# Fitting a helical minibinder to a Poribacteria aspartic protease

The chemical problem at this site is a mixed surface: nonpolar side chains lie among acidic ones, spread over a short helix, several strands and their loops. A binder has to cover the greasy parts while leaving the polar groups either water or a partner.

The target is a clan AA aspartic protease from a Poribacteria bacterium, possibly a single domain of it: MVRGVVIDHSPYVEVEVFGNRSQTVVTALLDTGFSADLCLPIEIGIALGLELWDVVETELADGTLNLEPSYSAHINWNGELRMVDVILTYSDEALVGTGLLEGKSVNIDFRTGEVMIE

The starting binder is a 64-residue helical protein: RSQAEKALEILESRGASPEVIKRLMAFFLGVTFGLSDEEIKEILKEYDIEELKERFLRYLEEAQ

Predicted starting complex, target first:
């Protein structure tokens, strides 16, 4: 079970991310509008020493296609190491996308501030 | 050819946005030279894409 918390009206989880150079824990927004695995600030990706994996297409809200470099990392996801695709961004906020939520149940309780993924 | 040069060629030939291309170049410079967060943000904010590309390719050539 992955646990998180609602902060300032938004659901967050902590994700332990392993790169080639180092590892860190990020606080990531659960973003069901993000259709991939993980999005990180570019500075974190550099510090981790991530490896470029592929160039992928993403579909923007207006239906246009966008190209993004995709990097490879490992995360500790519910006690298991898992290889994930990473998109790097200018934003300071990390995102967890539906790629990591596939096959899982997500409960976000805005009354208690509890987030649970299982 | 380096992985960085291959990725740049793919992104440019397939019409990736200038912002995506700048992020790729900033990433590889940052990893290669151990740049600080502030240096990375300066590159992304202050450099136009053509100046950054010349610097990027020059550093890759010198690192070989």
């Amino acid at each position: 079970m992955v646990r998180g918390v609602v902060i300032d009206h938004s659901p967050y989880v902590e994700v332990e991310v392993f790169g080639n150079r180092s590892q860190t824990v990020v606080t990531a927004l659960l973003d069901t509008g993000f259709s991939a695995d993980l999005c990180l600030p570019i500075e974190i990706g550099i510090a981790l020493g991530l490896e470029l994996w592929d160039v992928v297409e993403t579909e923007l809200a207006d239906g246009t296609l966008n190209l993004e470099p995709s990097y490879s990392a490992h995360i500790n996801w519910n006690g298991e190491l898992r290889m994930v695709d990473v998109i790097l961004t200018y934003s300071d906020e990390a995102l967890v996308g539906t790629g990591l939520l596939e096959g899982k149940s997500v409960n976000i309780d805005f009354r208690t501030g509890e987030v649970m993924i299982e | 050819r380096s992985q960085a040069e291959k990725a740049l060629e793919i992104l440019e030939s397939r019409g990736a946005s200038p912002e995506v291309i700048k992020r790729l170049m900033a990433f590889f410079l940052g990893v290669t030279f151990g740049l600080s967060d502030e240096e990375i943000k300066e590159i992304l904010k202050e450099y136009d894409i053509e100046e950054l590309k010349e610097r990027f390719l020059r550093y890759l050539e010198e690192a070989q």

All structures here are computed, and the effect of each substitution is inferred from those predictions rather than measured. Each trial alters the binder and is compared with the baseline, the best design so far.

## The rim and the second helix

Trial 1 is Arg1Ser + Gly34Glu, at two loop positions with no steady hold on the target. The pair is predicted to bind more tightly and becomes the baseline. Ser1 still has no steady partner, Glu34 grazes the target's Arg21, and the binder's Leu24 now rests on target Leu52. An acid near an arginine may be favorable, but neither substitution can be credited alone.

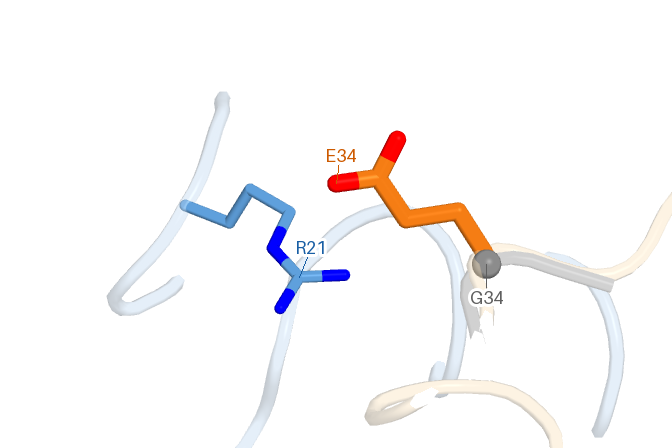
Gly34Glu beside target Arg21, with the old side chain gray, the new one orange and target residues blue. Dashes in these pictures mark polar contacts in a single prediction; only those that persist from model to model count as bonds in the text.

Trial 2, Val20Ala, trims a second-helix residue lying against the target's Glu68 and Pro69. Predicted binding hardly moves, so valine stays. Alanine only brushes those residues and target Leu67, suggesting that valine's extra methyl groups contribute little.

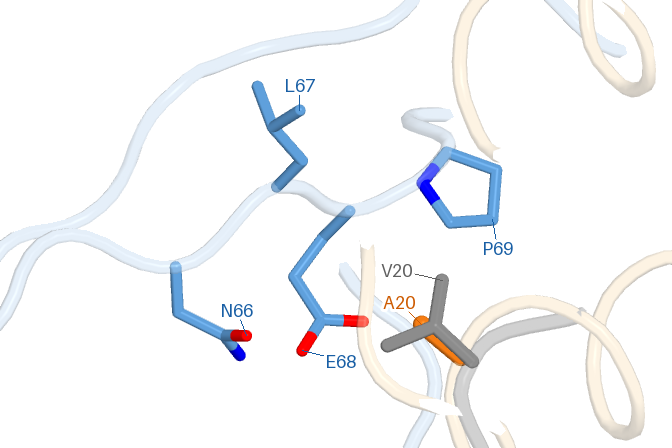
Val20Ala with target Asn66, Leu67, Glu68 and Pro69.

In trial 3, Phe27Arg replaces a second-helix ring that sits among the target's Gly45, Ile46, Leu50, Tyr71 and Leu88. The predicted loss is large, and the substitution is dropped. No reliable pose emerges, but the likely trouble is the cost of pulling a charged group out of water into a nonpolar patch.

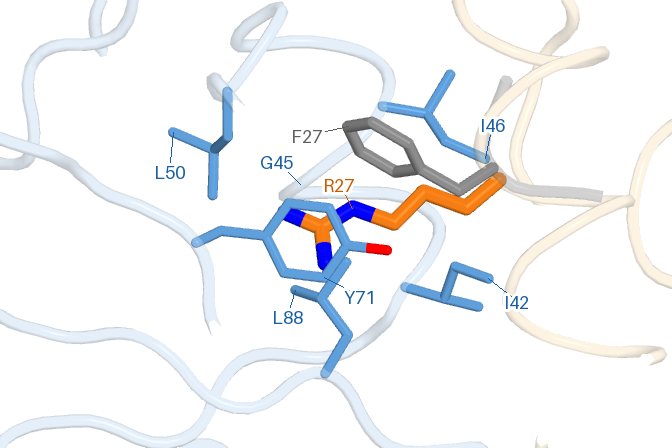
Phe27Arg, laid onto the earlier pose, among target Ile42, Ile46, Leu50, Tyr71 and Leu88.

## The flanking helices and their neighbors

Trial 4 combines Leu11Trp + Asp37Asn. Leu11, in the first helix, contacts the target's Val55 and Leu67, while Asp37, in the third, meets target Glu43. The variant underperforms badly in silico and is set aside. Its placement on the target is uncertain. An indole may be too bulky for the leucine's space, though the two substitutions cannot be separated.

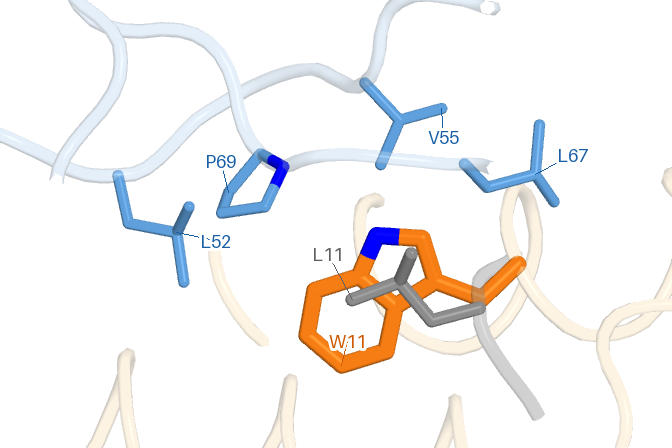
Leu11Trp near target Leu52, Val55, Leu67 and Pro69.

Trial 5 is Val31Ile + Leu44Tyr. Val31, in the second helix, touches target Ile46 and makes a backbone hydrogen bond to target Arg21; Leu44, in the third, leans on target Tyr90. The prediction is essentially unchanged, and the baseline stands. Ile31 keeps its bond and adds packing on the target's Arg21 and Gly49, while Tyr44 reaches target Ile42 and hydrogen-bonds to target Glu43. The binder's Arg23 also gains a backbone hydrogen bond to target Tyr90. These additions may only repay the cost of displacing water.

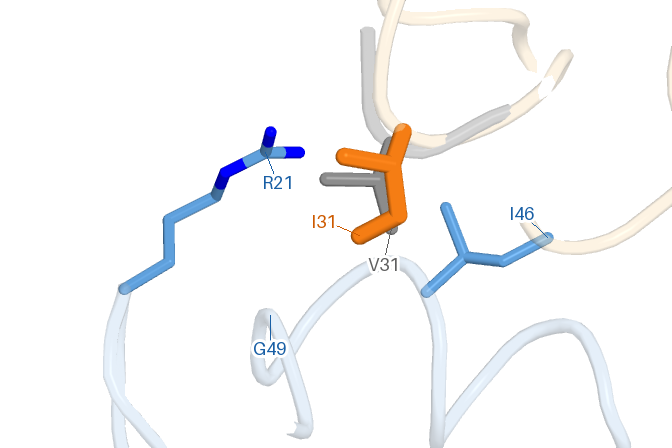
Val31Ile with target Arg21, Ile46 and Gly49.

Trial 6, Leu11Ile + Phe28His, alters the leucine on the target's Val55 and Leu67 and a second-helix ring on target Leu52. This pair is predicted to bind far more weakly and is discarded. There is no trustworthy pose to inspect. Isoleucine branches closer to the backbone and histidine is more polar than phenylalanine, so either could disturb this nonpolar packing.

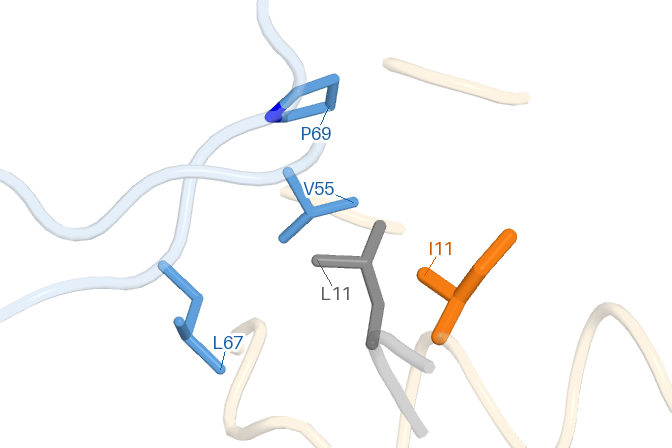
Leu11Ile, laid onto the earlier pose, beside target Val55, Leu67 and Pro69.

In trial 7, Ala26Val + Leu44Ile changes a second-helix alanine that just reaches the target's Ile42 and Ile46, along with the leucine on target Tyr90. The result is a predicted gain, and both are carried forward. Val26 now packs against target Ile42 and Ile44 stays on target Tyr90, although the binder's Glu19 loses its backbone hydrogen bond to that tyrosine. Better nonpolar filling at position 26 is a plausible cause, but it is not tested alone.

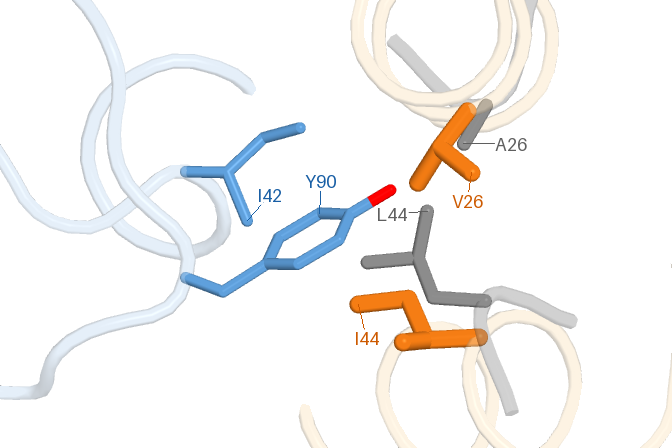
Ala26Val + Leu44Ile with target Ile42 and Tyr90.

Trial 8 is Arg14Lys + Glu19Asn. The first-helix arginine lies along target Leu67, and the second-helix glutamate against target Tyr90. The pair is expected neither to help nor to hurt, and is not kept. Lys14 preserves the leucine contact, probably because it has a similar hydrocarbon stalk, while the shorter Asn19 nearly lets go of the tyrosine.

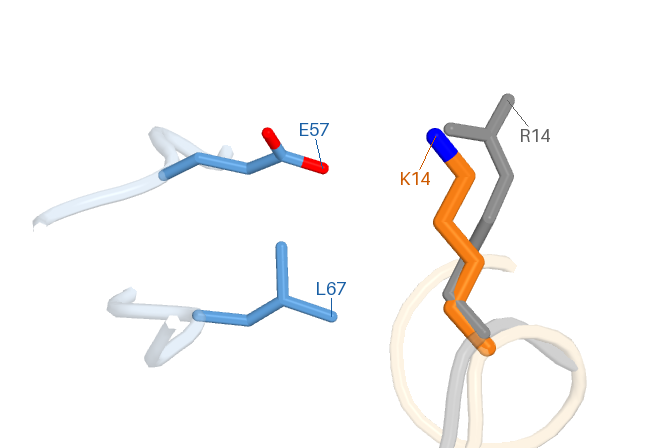
Arg14Lys near target Glu57 and Leu67.

## The N-terminus and the target's strand

Trial 9, Ser2Ile, changes a residue in the binder's N-terminal loop that has no steady partner. It outperforms the baseline in silico and takes its place. Ile2 packs against the target's Leu52 and Asp54 and forms a backbone-to-backbone hydrogen bond with target Trp53. The binder's Ser1 now hydrogen-bonds to target Glu51 and touches both it and Trp53, while the binder's Gln3 stops packing on target Leu52. Isoleucine favors an extended backbone, so it probably helps the tail lie along the target's strand while covering some nonpolar surface.

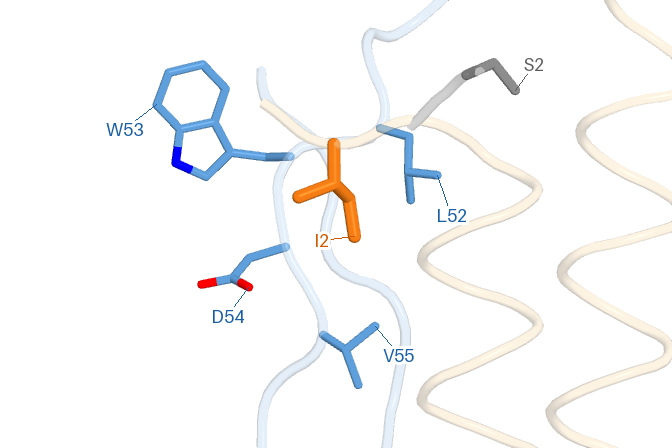
Ser2Ile, with the old binder laid onto the new pose, along target Leu52, Trp53, Asp54 and Val55.

## Around the target's helix

Trial 10 is Phe27Ala + Val31Thr. The ring contacts the target's Ile46, Leu50, Tyr71 and Leu88, and the valine touches target Ile46 and bonds to target Arg21. Predicted binding holds level, and the baseline is retained. Ala27 touches the target's Ile42 and Tyr71, while Thr31 keeps only the backbone hydrogen bond. The contacts do not explain why so much packing can go at no apparent cost.

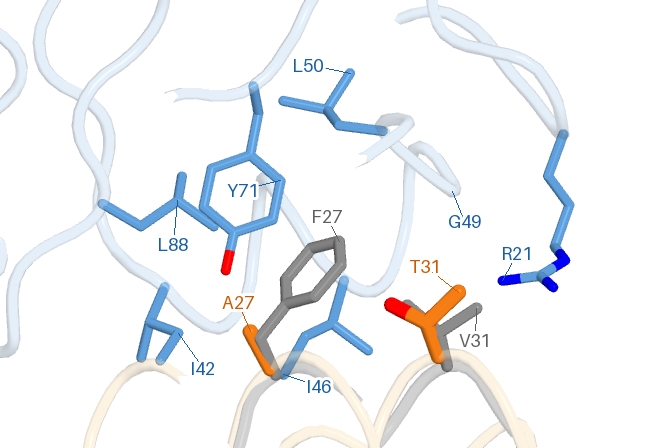
Phe27Ala + Val31Thr with target Arg21, Ile42, Ile46, Leu50, Tyr71 and Leu88.

Trial 11, Lys41Arg + Leu60Val, involves a third-helix lysine that skims target Glu43 and a fourth-helix leucine with no steady target contact. There is no clear predicted change, so neither is adopted. Arg41 forms a salt bridge with target Glu43, and Val60 stays out of the interface. If that ion pair is exposed, competition from water could explain its small worth.

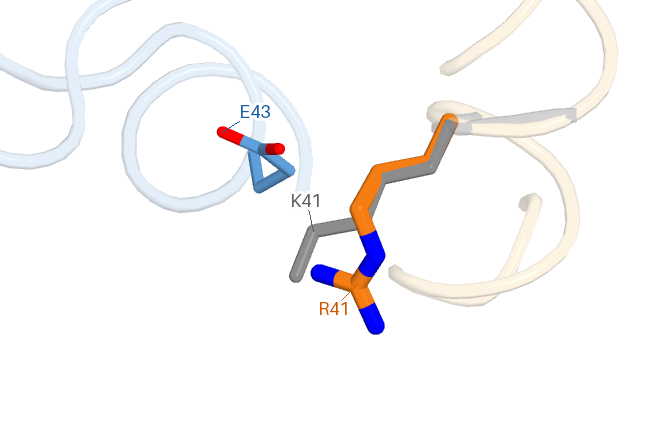
Lys41Arg beside target Glu43.

In trial 12, Gly30Ile + Val31Gln enlarges two second-helix neighbors. The glycine barely reaches target Ile46, while the valine packs on it and bonds to target Arg21. The pair is expected to hurt severely and is rejected. Ile30 presses on target Ile46, and Gln31 gives up the valine's contacts to touch target Gly49 and hydrogen-bond to the backbone of target Leu50. The binder's Phe27 gains the target's Ile42 and Gly45, but its Val26 leaves target Ile42, and its Asp37 and Ile40 leave target Glu43. Added bulk may be shifting the helices, though either substitution could be responsible.

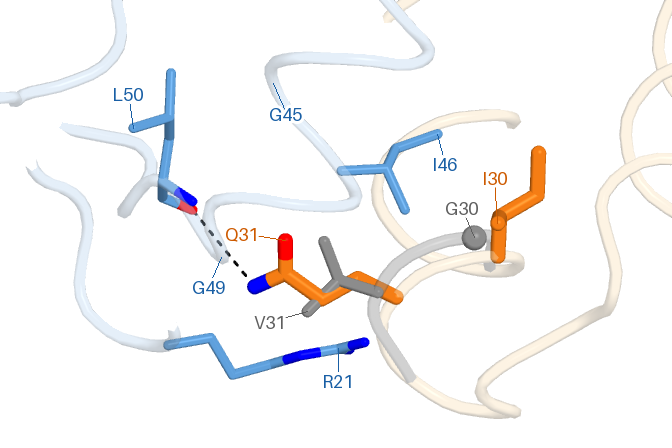
Gly30Ile + Val31Gln with target Arg21, Gly45, Ile46, Gly49 and Leu50.

Trial 13 makes Phe27Ala alone, removing the ring from the target's Ile46, Leu50, Tyr71 and Leu88. It performs like the baseline in silico, and phenylalanine remains. Ala27 again meets the target's Ile42 and Tyr71, and the binder's Val31 picks up target Gly49. The damage from arginine therefore seems to come from what it introduces, more than from losing the ring.

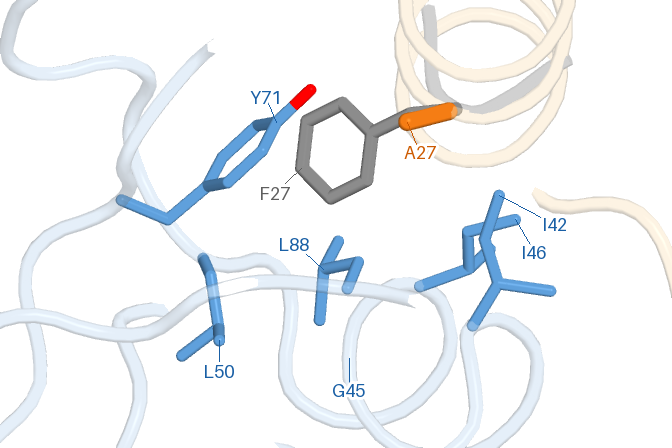
Phe27Ala among target Ile42, Gly45, Ile46, Leu50, Tyr71 and Leu88.

## The strand face

Trial 14, Ala4Arg, lengthens a first-helix residue in glancing contact with target Leu52. The variant is predicted to bind more weakly, so alanine stays. Arg4 makes the same faint contact, and the binder's Phe28 now packs on that leucine. These contacts offer no clear explanation, though a long charged side chain might disturb the adjacent tail.

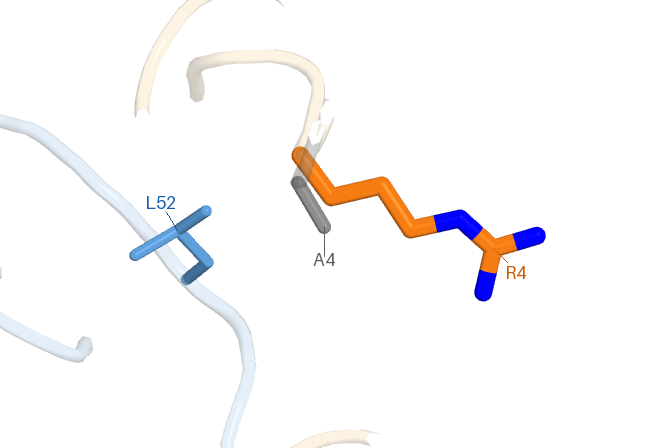
Ala4Arg near target Leu52.

Trial 15 returns to Val20Ala, with the valine now resting on target Glu68. Again there is neither a predicted gain nor a loss, and the baseline stands. Alanine grazes the target's Leu67, Glu68 and Pro69, and the binder's Arg23 loses its hydrogen bond to the backbone of target Leu88. Neither that bond nor the valine's bulk appears essential.

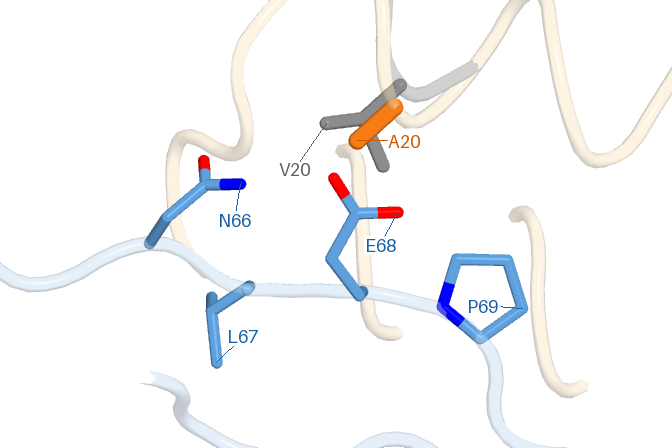
Val20Ala beside target Asn66, Leu67, Glu68 and Pro69.

## The helix face and the tail

In trial 16, Ile40Val shortens a third-helix residue touching the target's Glu43 and Ile46. Predicted binding is about the same, and isoleucine is kept. Valine still reaches target Ile46, so the lost glutamate contact probably matters little.

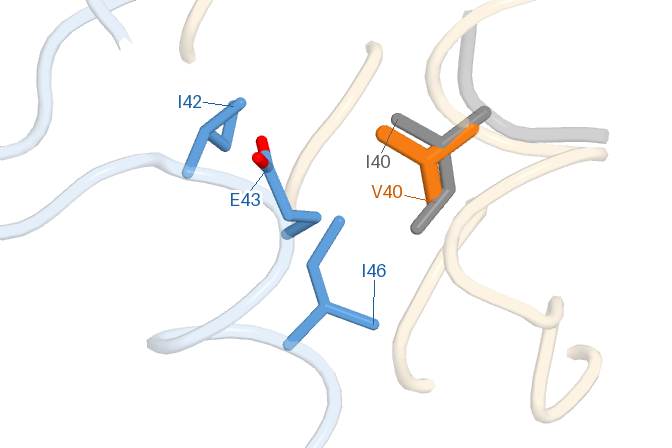
Ile40Val with target Ile42, Glu43 and Ile46.

Trial 17, Phe27Ala + Asp37Ala, removes both the ring in the target's nonpolar patch and the acid beside target Glu43. The variant matches the baseline in silico without replacing it. Ala27 and Val31 behave as in trial 13, and Ala37 still touches the target glutamate. The aspartate's charge looks dispensable, which points suspicion in trial 4 toward Leu11Trp without settling the matter.

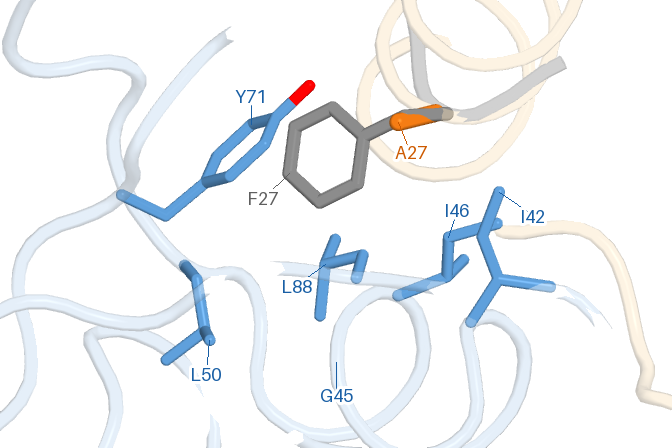
Phe27Ala with target Ile42, Ile46, Leu50, Tyr71 and Leu88.

Trial 18, Phe27Leu, puts an aliphatic side chain where the ring meets the target's Ile46, Leu50, Tyr71 and Leu88. This brings a predicted loss and is not kept. Leucine misses target Leu50 but holds the others and adds the target's Ile42 and Gly45, while the binder's Val31 reaches target Gly49. Since alanine is tolerated, lost bulk cannot be the whole explanation. Perhaps a forked side chain fits awkwardly where a flat ring or a methyl group is accommodated.

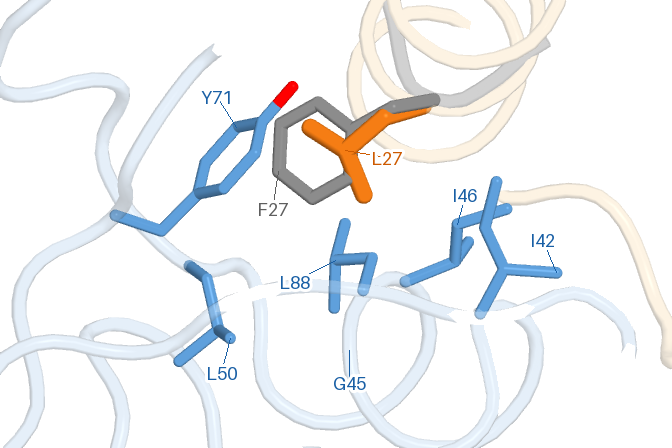
Phe27Leu among target Ile42, Gly45, Ile46, Leu50, Tyr71 and Leu88.

Trial 19 is Ser1Pro + Asp37Ala. The serine hydrogen-bonds to target Glu51 and touches both it and target Trp53; the aspartate lies against target Glu43. The prediction barely shifts, leaving the baseline in place. Pro1 and Ala37 keep the packing but the hydrogen bond goes, suggesting that the tail does not depend on it.

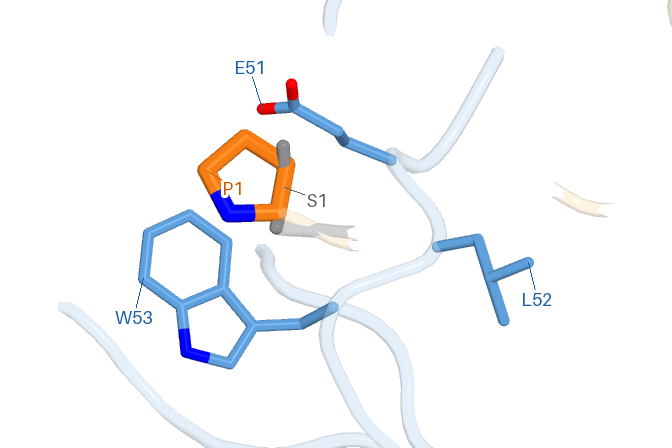
Ser1Pro beside target Glu51, Leu52 and Trp53.

## What the target wants from a binder

The best design comes from trial 9 and carries Arg1Ser + Ser2Ile + Ala26Val + Gly34Glu + Leu44Ile. It is predicted to bind far more tightly than the start, with a confidently modelled interface.

Its sequence is: SIQAEKALEILESRGASPEVIKRLMVFFLGVTFELSDEEIKEIIKEYDIEELKERFLRYLEEAQ

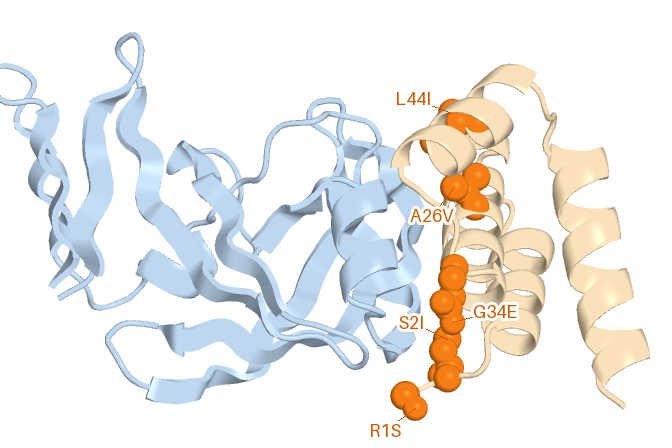
The final complex, with the target pale blue, the binder pale orange and side chains that differ from the start as orange spheres.

The predictions favor a binder that covers both the target's strand face and its short helix. The clearest preference is isoleucine at binder position 2, with its backbone paired to target Trp53. They also favor keeping Leu11 on the target's Val55, Leu67 and Pro69, and the branched nonpolar pair Val26 and Ile44 on the target's Ile42 and Tyr90, although that evidence comes from combined substitutions. The same caveat applies to Ser1 and to Glu34, which lies by target Arg21.

Binder position 27 accepts phenylalanine or alanine, and position 31 accepts valine, isoleucine or threonine, each preserving the backbone bond to target Arg21. The binder's Arg14 and Arg23 form salt bridges with the target's Glu57 and Glu68, but their worth is not isolated, and extra polar contacts to target Glu43 bring no predicted gain.

The predictions disfavor arginine or leucine at binder position 27, arginine at 4, and the pairs Gly30Ile + Val31Gln, Leu11Trp + Asp37Asn and Leu11Ile + Phe28His.